Designing a nanobody against holo-[acyl-carrier-protein] synthase

This site on bacterial holo-[acyl-carrier-protein] synthase mixes hydrophobic side chains, charged groups and exposed backbone across strands, loops and a helix. A binder must cover the greasy parts while compensating the polar groups for the water they lose.

Target sequence: MIHLSIETKKLKDIGKIQKEINDFFTKREQTENQITLAGKLAAKDAFLKGIGIEQPTDFYKKVEIDKMPSGRPFIRILDSNLSQQLSEYKISISISHTKEEAAAICIRYK

Starting nanobody: QVQLVESGGGLVQPGRSLRLSCAASGYTISNDDMAWYRQAPGKQRELVASIDDDGNAEYADSVKGRFTISRDNGKNTVYLQMNSLKPEDTAVYYCNVMFNGYWGQGTQVTVSS

Predicted structure:
């Protein structure tokens, strides 16, 4: 079974995210520019929505968006309980940007 | 519990080779994408090479053509063959189960004359 989630973030809202960067991103993620951070946040929201997390605020730092050597993004689950719950699944993400928004797709499958 | 143990690091002269090993215990890696990261002093940890469960590998541009990642699922082990080593390859190398938070303690590689 394949589960798909889609989320977007408006680039105009990034200033607020930057002020609270420690609430949304790991230390490793915080070196990125605002466009990249918007994409990462969209990806985190797509992932968390897809697994039924009602209050994502407590989970943003339990996951990390990183890049393959090719530049292709992926999600790393830092929380051991969450990682074990999802151990049978593969998770794939894709991130894109326009001038106005960042969008992310999260696909979860076996 | 889950343990990843890296080995094979050391001090070598430029142009030489090293082979790193990462042995997993408490966790079967055969269905996971695996990675080697490295961290030089004062720098962020960077992804060097990855290998998926089918054996397809990707490499950072800085090591492409010199490093080869491989896996032996029967030994629950991942390898990094590092050829033509340069001083800029000096770092602590970490093994990682790519899509979760399992990391080894790292092994030091120092390339110096």

Every structure here, and every gain, loss or neutral effect, is a computational estimate rather than a measurement. Residues are numbered sequentially along each chain, not by an antibody scheme. All mutations are in the binder, whose recognition loops are CDR1, CDR2 and CDR3.

1. Q: Asn31 in CDR1 grazes the target's Lys90. Which way does affinity move with Asn31 to Tyr?

A: Downward, by prediction. No reliable pose emerges, so contacts cannot explain the drop, and the starting design remains the running best.

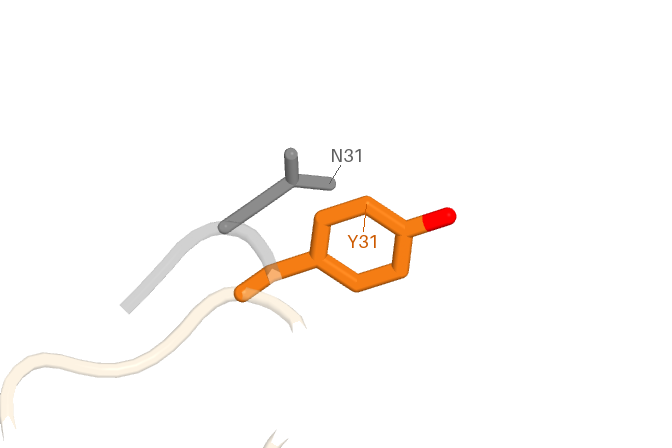
Asn31 to Tyr, with no target residue near enough to draw; close-ups show old side chains gray, new ones orange and target residues blue. Each close-up shows one of several predicted models, with close polar atoms joined by dashes; a bond that most other predictions lack is treated as absent in the text.

2. Q: Asp33 in CDR1 also brushes the target's Lys90. Would Asp33 to Pro be preferred over the running best?

A: Yes, it is predicted to bind better and is carried forward. Proline makes no stable target contact here, so it may help by stiffening the loop.

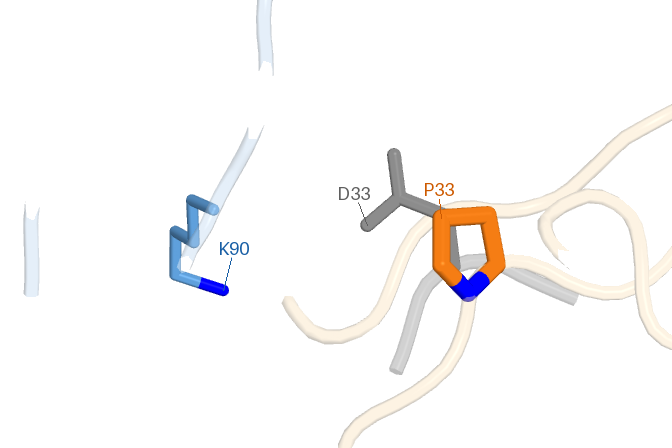
Asp33 to Pro, with the target's Lys90.

3. Q: Tyr27 in CDR1 has no lasting contact with the target. How does Tyr27 to Gln look for binding?

A: Poor; predicted binding deteriorates, and tyrosine stays. Glutamine finds no partner either, so the contacts leave the loss unexplained.

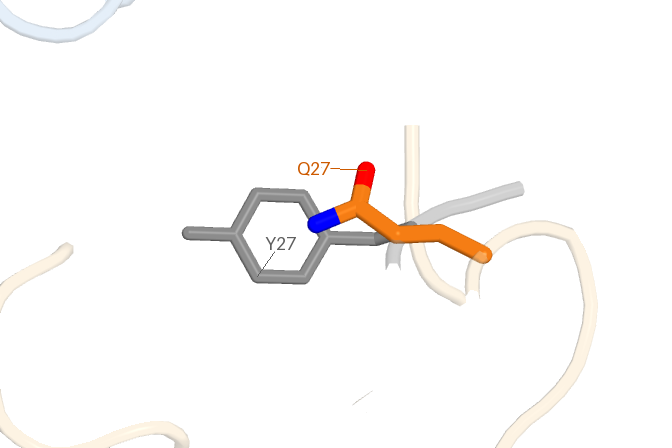
Tyr27 to Gln in the binder.

4. Q: With Pro33 in place, Asn31 makes no consistent target contact. Does Asn31 to Tyr now improve or worsen binding?

A: It worsens predicted binding greatly and is dropped. The variant cannot be placed reliably on the target, leaving the cause unclear.

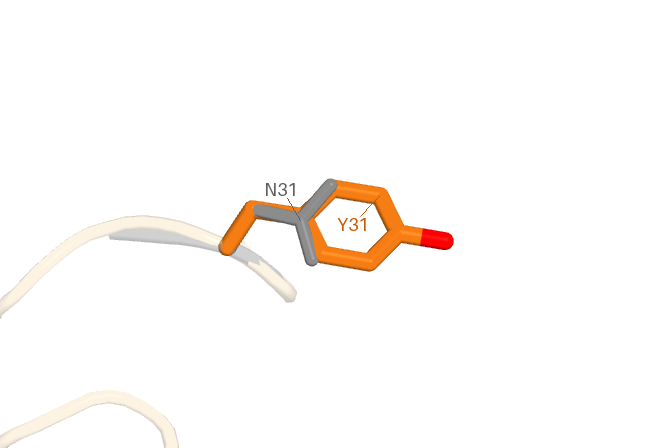
Asn31 to Tyr, with the variant laid onto the earlier design's pose.

5. Q: Neither Tyr27 nor Asn31 holds on to the target. After Tyr27 to Gln and Asn31 to Tyr together, how well does this binder bind?

A: Probably far less well, by prediction. The pose is again uncertain, neither mutation appears to rescue the other, and the running best stands.

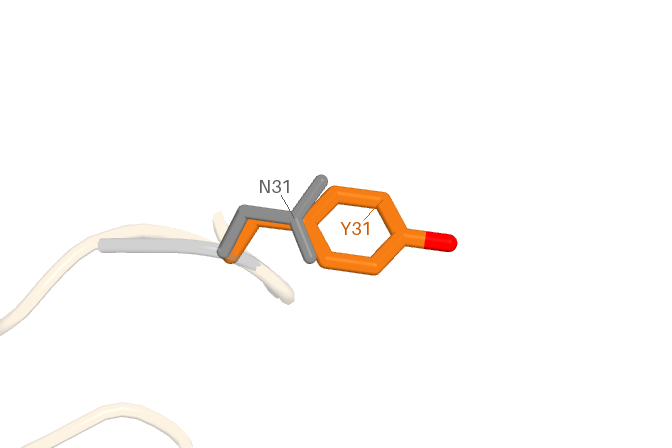
Asn31 to Tyr in the double variant, laid onto the earlier design's pose.

6. Q: Phe99 in CDR3 rests against the target's Phe74 and pairs backbone to backbone with its Ile77, while the binder's Asn31 has no regular partner. Which way does affinity move with Asn31 to Tyr plus Phe99 to Arg?

A: Upward, by prediction, and both mutations join the running best. In a shifted pose, Tyr31 lies against the target's Glu88, Tyr89 and Lys90. Arg99 keeps the backbone pairing, contacts the target's Ile75 and Ile77, and hydrogen-bonds to the backbone of its Leu86 and Tyr89. The binder's Tyr27, Pro33 and Ser50 now meet the target's Ser87, Met68 and Pro69 respectively, while framework residues Tyr37 and Gln44 lose contacts. Since Tyr31 alone fares badly in design 4, arginine probably secures a pose in which the ring is useful, its long side chain donating hydrogen bonds to backbone carbonyls. Phe99 to Arg alone is untested.

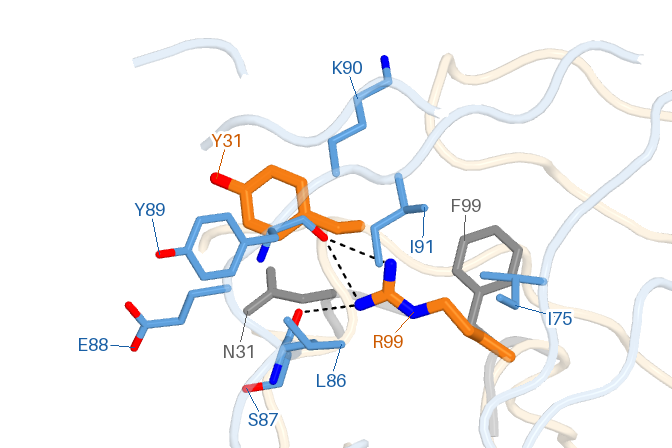
Phe99 to Arg and Asn31 to Tyr, with target residues including Ile75, Leu86, Glu88, Tyr89 and Lys90.

7. Q: Tyr31 covers the target's Glu88 through Lys90, and Arg99 engages its isoleucines and backbone. Would Tyr31 to Ser with Arg99 to Ala be preferred?

A: No, the running best is expected to bind far better. Ser31 has no stable contact, Ala99 keeps only the backbone pairing, and the pose shifts, breaking the salt bridge from the binder's Asp52 to the target's Arg72. Both side chains seem too short, though this design cannot apportion the loss.

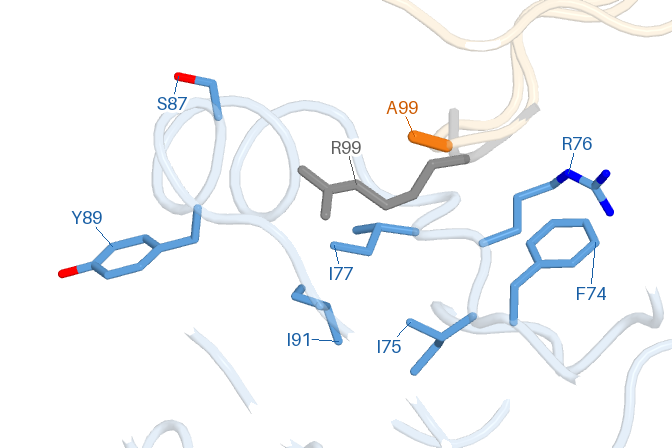
Arg99 to Ala, with target residues including Ile75, Ile77 and Tyr89.

8. Q: How does Tyr31 to Arg look, replacing the ring that lies along the target's Glu88, Tyr89 and Lys90?

A: Poor; modelled binding weakens, so Tyr31 stays. Arginine settles on no target residue, and the pose shifts, restoring hydrogen bonds from framework Tyr37 to the target's Asp66 and Arg76. A flexible cation may sit less comfortably than a ring beside the target's Lys90.

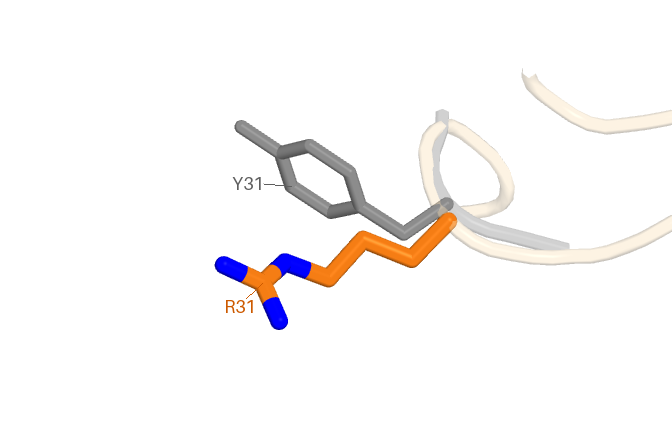
Tyr31 to Arg, with the old binder laid onto the new pose.

9. Q: Against the same three target residues, does Tyr31 to Val improve or worsen binding?

A: It worsens predicted binding sharply and is not kept. Valine reaches only the target's Lys90, and the binder's Asp53 and Asp54 lose salt bridges to the target's Arg72, although new hydrogen bonds form elsewhere. A small hydrophobic group apparently cannot replace the broad ring.

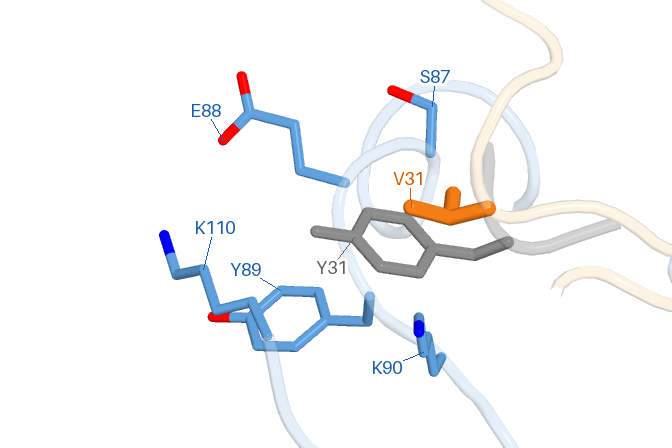
Tyr31 to Val, with the target's Ser87 through Lys90 and Lys110.

10. Q: Glu58 in CDR2 leans on the target's loop at Pro69 and Ser70. After Glu58 to Gln, how well does this binder bind?

A: Probably about as well as before, by prediction, and Glu58 stays. Glutamine makes the same contacts, suggesting that charge matters little here.

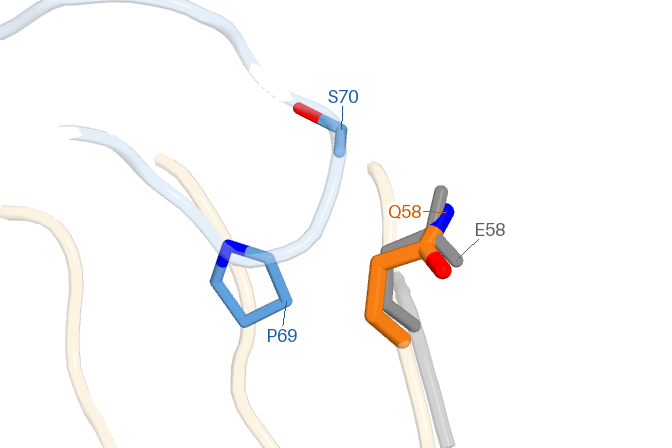
Glu58 to Gln, with the target's Pro69 and Ser70.

11. Q: Thr28 in CDR1 only skims the target's Ser87. Which way does affinity move with Thr28 to Gly?

A: Computed affinity moves upward, and this design becomes the running best. Glycine skims the same serine, so the contacts do not explain the gain. Its backbone freedom may let the loop settle more comfortably.

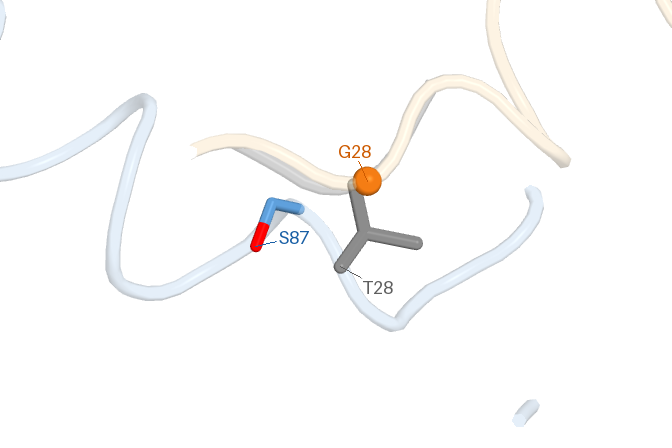
Thr28 to Gly, with the target's Ser87.

12. Q: Tyr27 now rests on Ser87 in the target's helix. Would Tyr27 to Gln be preferred in this setting?

A: No, the running best is predicted to bind much better. Glutamine makes no lasting contact, the binder's Gly26 loses its backbone hydrogen bond to the target's Gln84, and Arg99 loses packing against the target's Ile77. The ring may also support CDR1's shape, which would fit the loss in design 3.

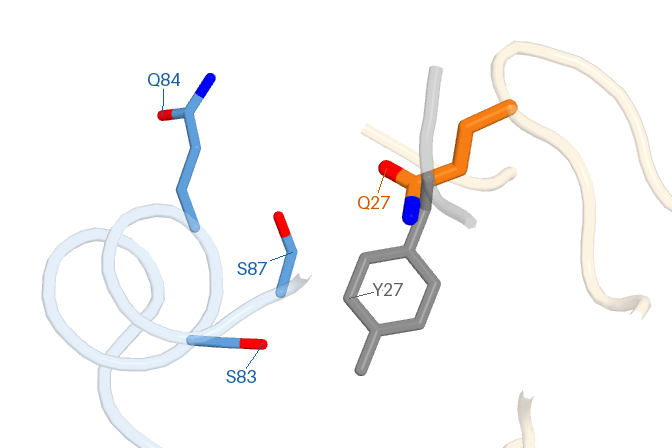
Tyr27 to Gln, with the target's Ser83, Gln84 and Ser87.

13. Q: Arg99 lies along the target's Ile75 and Ile77 and bonds to its backbone at Ile77, Leu86 and Tyr89. How does Arg99 to Gln look?

A: Very poor; predicted binding falls steeply, and arginine stays. There is no dependable pose to inspect, but the shorter, neutral glutamine probably cannot reproduce arginine's hydrogen bonds.

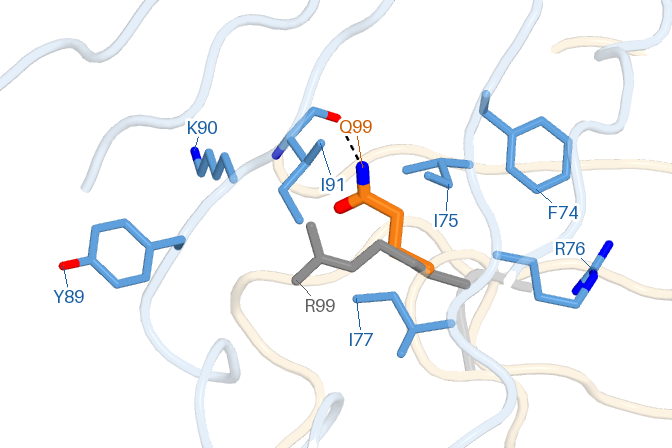
Arg99 to Gln, with target residues including Ile75, Ile77 and Tyr89.

14. Q: Tyr27 contacts the target's Ser87, and Asp54 in CDR2 forms a salt bridge with the target's Lys90. Does Tyr27 to Gly with Asp54 to Gly improve or worsen binding?

A: It worsens expected binding greatly, and neither mutation is kept. The pose is unresolved. Losing the ring, losing the charge and loosening two loops could each contribute.

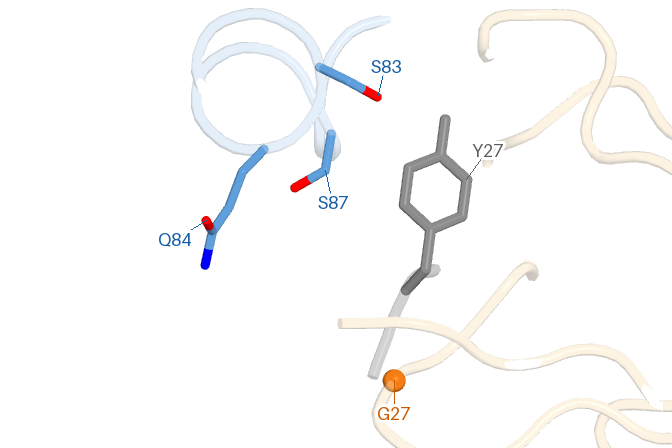
Tyr27 to Gly, with the target's Ser83, Gln84 and Ser87.

15. Q: Tyr31 still spans the target's Glu88 through Lys90. After Tyr31 to Leu, how well does this binder bind?

A: Probably far less well, as modelled, so the running best stands. Leucine finds no stable contact, and the pose shifts, trading CDR1 contacts at Gly26, Tyr27 and Pro33 for framework hydrogen bonds. Hydrophobic bulk alone seems insufficient.

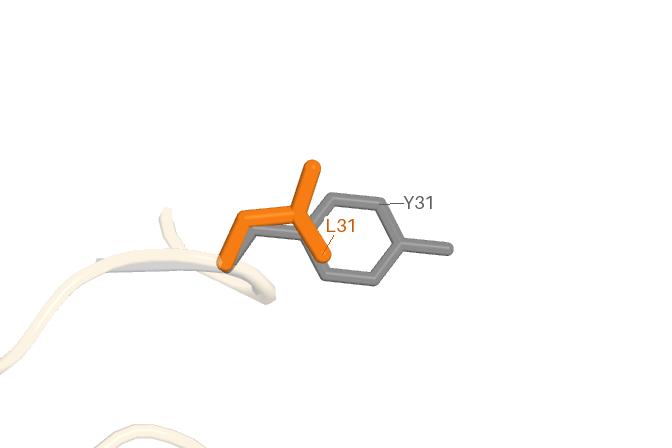
Tyr31 to Leu, with the old binder laid onto the new pose.

16. Q: Asn100 in CDR3 lightly touches the target's Ile77 and Ser83. Which way does affinity move with Asn100 to Gln?

A: Far downward, by prediction, and asparagine stays. Glutamine presses against the target's Ser83 and hydrogen-bonds to it, but the binder's Gly26 loses its bond to the target's Gln84. The extra length may disturb how CDR1 meets the helix, outweighing the new bond.

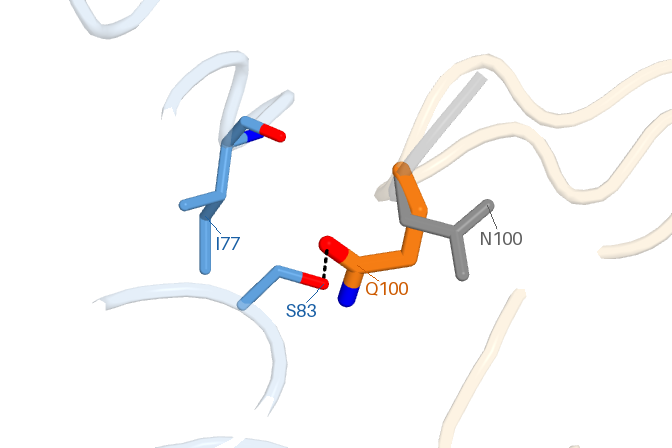
Asn100 to Gln, with the target's Ile77 and Ser83.

17. Q: Tyr27 and Tyr31 together cover the target's Ser87 through Lys90. Would Tyr27 to Ser with Tyr31 to Ile be preferred?

A: No, the running best is predicted to bind far better. Ser27 hardly reaches the target's Ser87, while Ile31 contacts the target's Glu88 and Tyr89 but misses its Lys90, and the pose shifts. Both smaller side chains may contribute, but their effects cannot be separated.

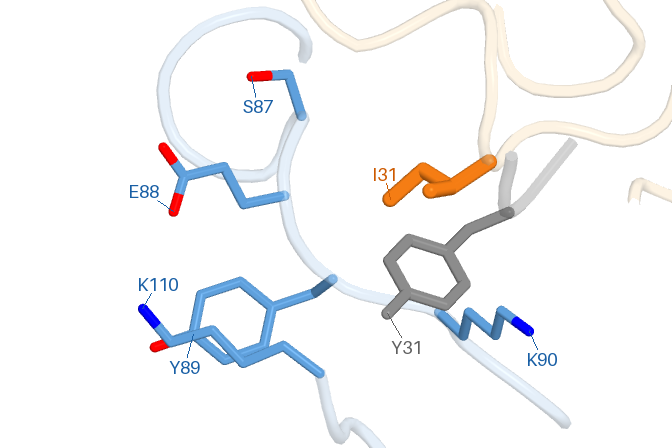
Tyr31 to Ile, with the target's Ser87 through Lys90 and Lys110.

The overall best is design 11, carrying Thr28 to Gly, Asn31 to Tyr, Asp33 to Pro and Phe99 to Arg. It is predicted to bind far better than the start, with a confidently modelled interface.

Final sequence: QVQLVESGGGLVQPGRSLRLSCAASGYGISYDPMAWYRQAPGKQRELVASIDDDGNAEYADSVKGRFTISRDNGKNTVYLQMNSLKPEDTAVYYCNVMRNGYWGQGTQVTVSS

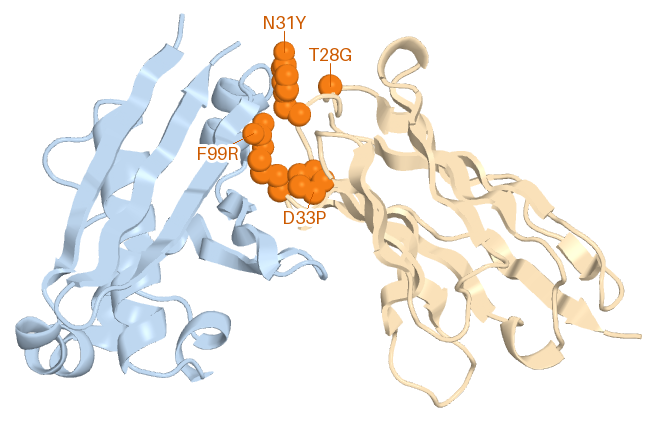
The final complex, with the target pale blue, the binder pale orange and side chains that differ from the start as orange spheres.

The predictions favor a binder that pairs Arg99 with Tyr31. Position 99 wants a long hydrogen-bond donor that lies along the target's Ile75 and Ile77 and reaches the backbone of its Leu86 and Tyr89. Position 31 wants a broad ring across the target's Glu88 through Lys90, provided Arg99 is present. Elsewhere in CDR1, they favor Tyr27 against the target's helix, with Gly28 and Pro33 probably shaping the loop.

In the modelled complex, the binder's acidic Asp52, Asp53 and Asp54 meet the target's Arg72 and Lys90, and the binder's hydrophobic Met98 covers the target's Met68 and Phe74, although none is tested alone. Position 58 accepts glutamate or glutamine. The predictions argue against replacing either CDR1 tyrosine with a nonaromatic residue, shortening Arg99, lengthening Asn100 to glutamine, or introducing Tyr31 while Phe99 remains.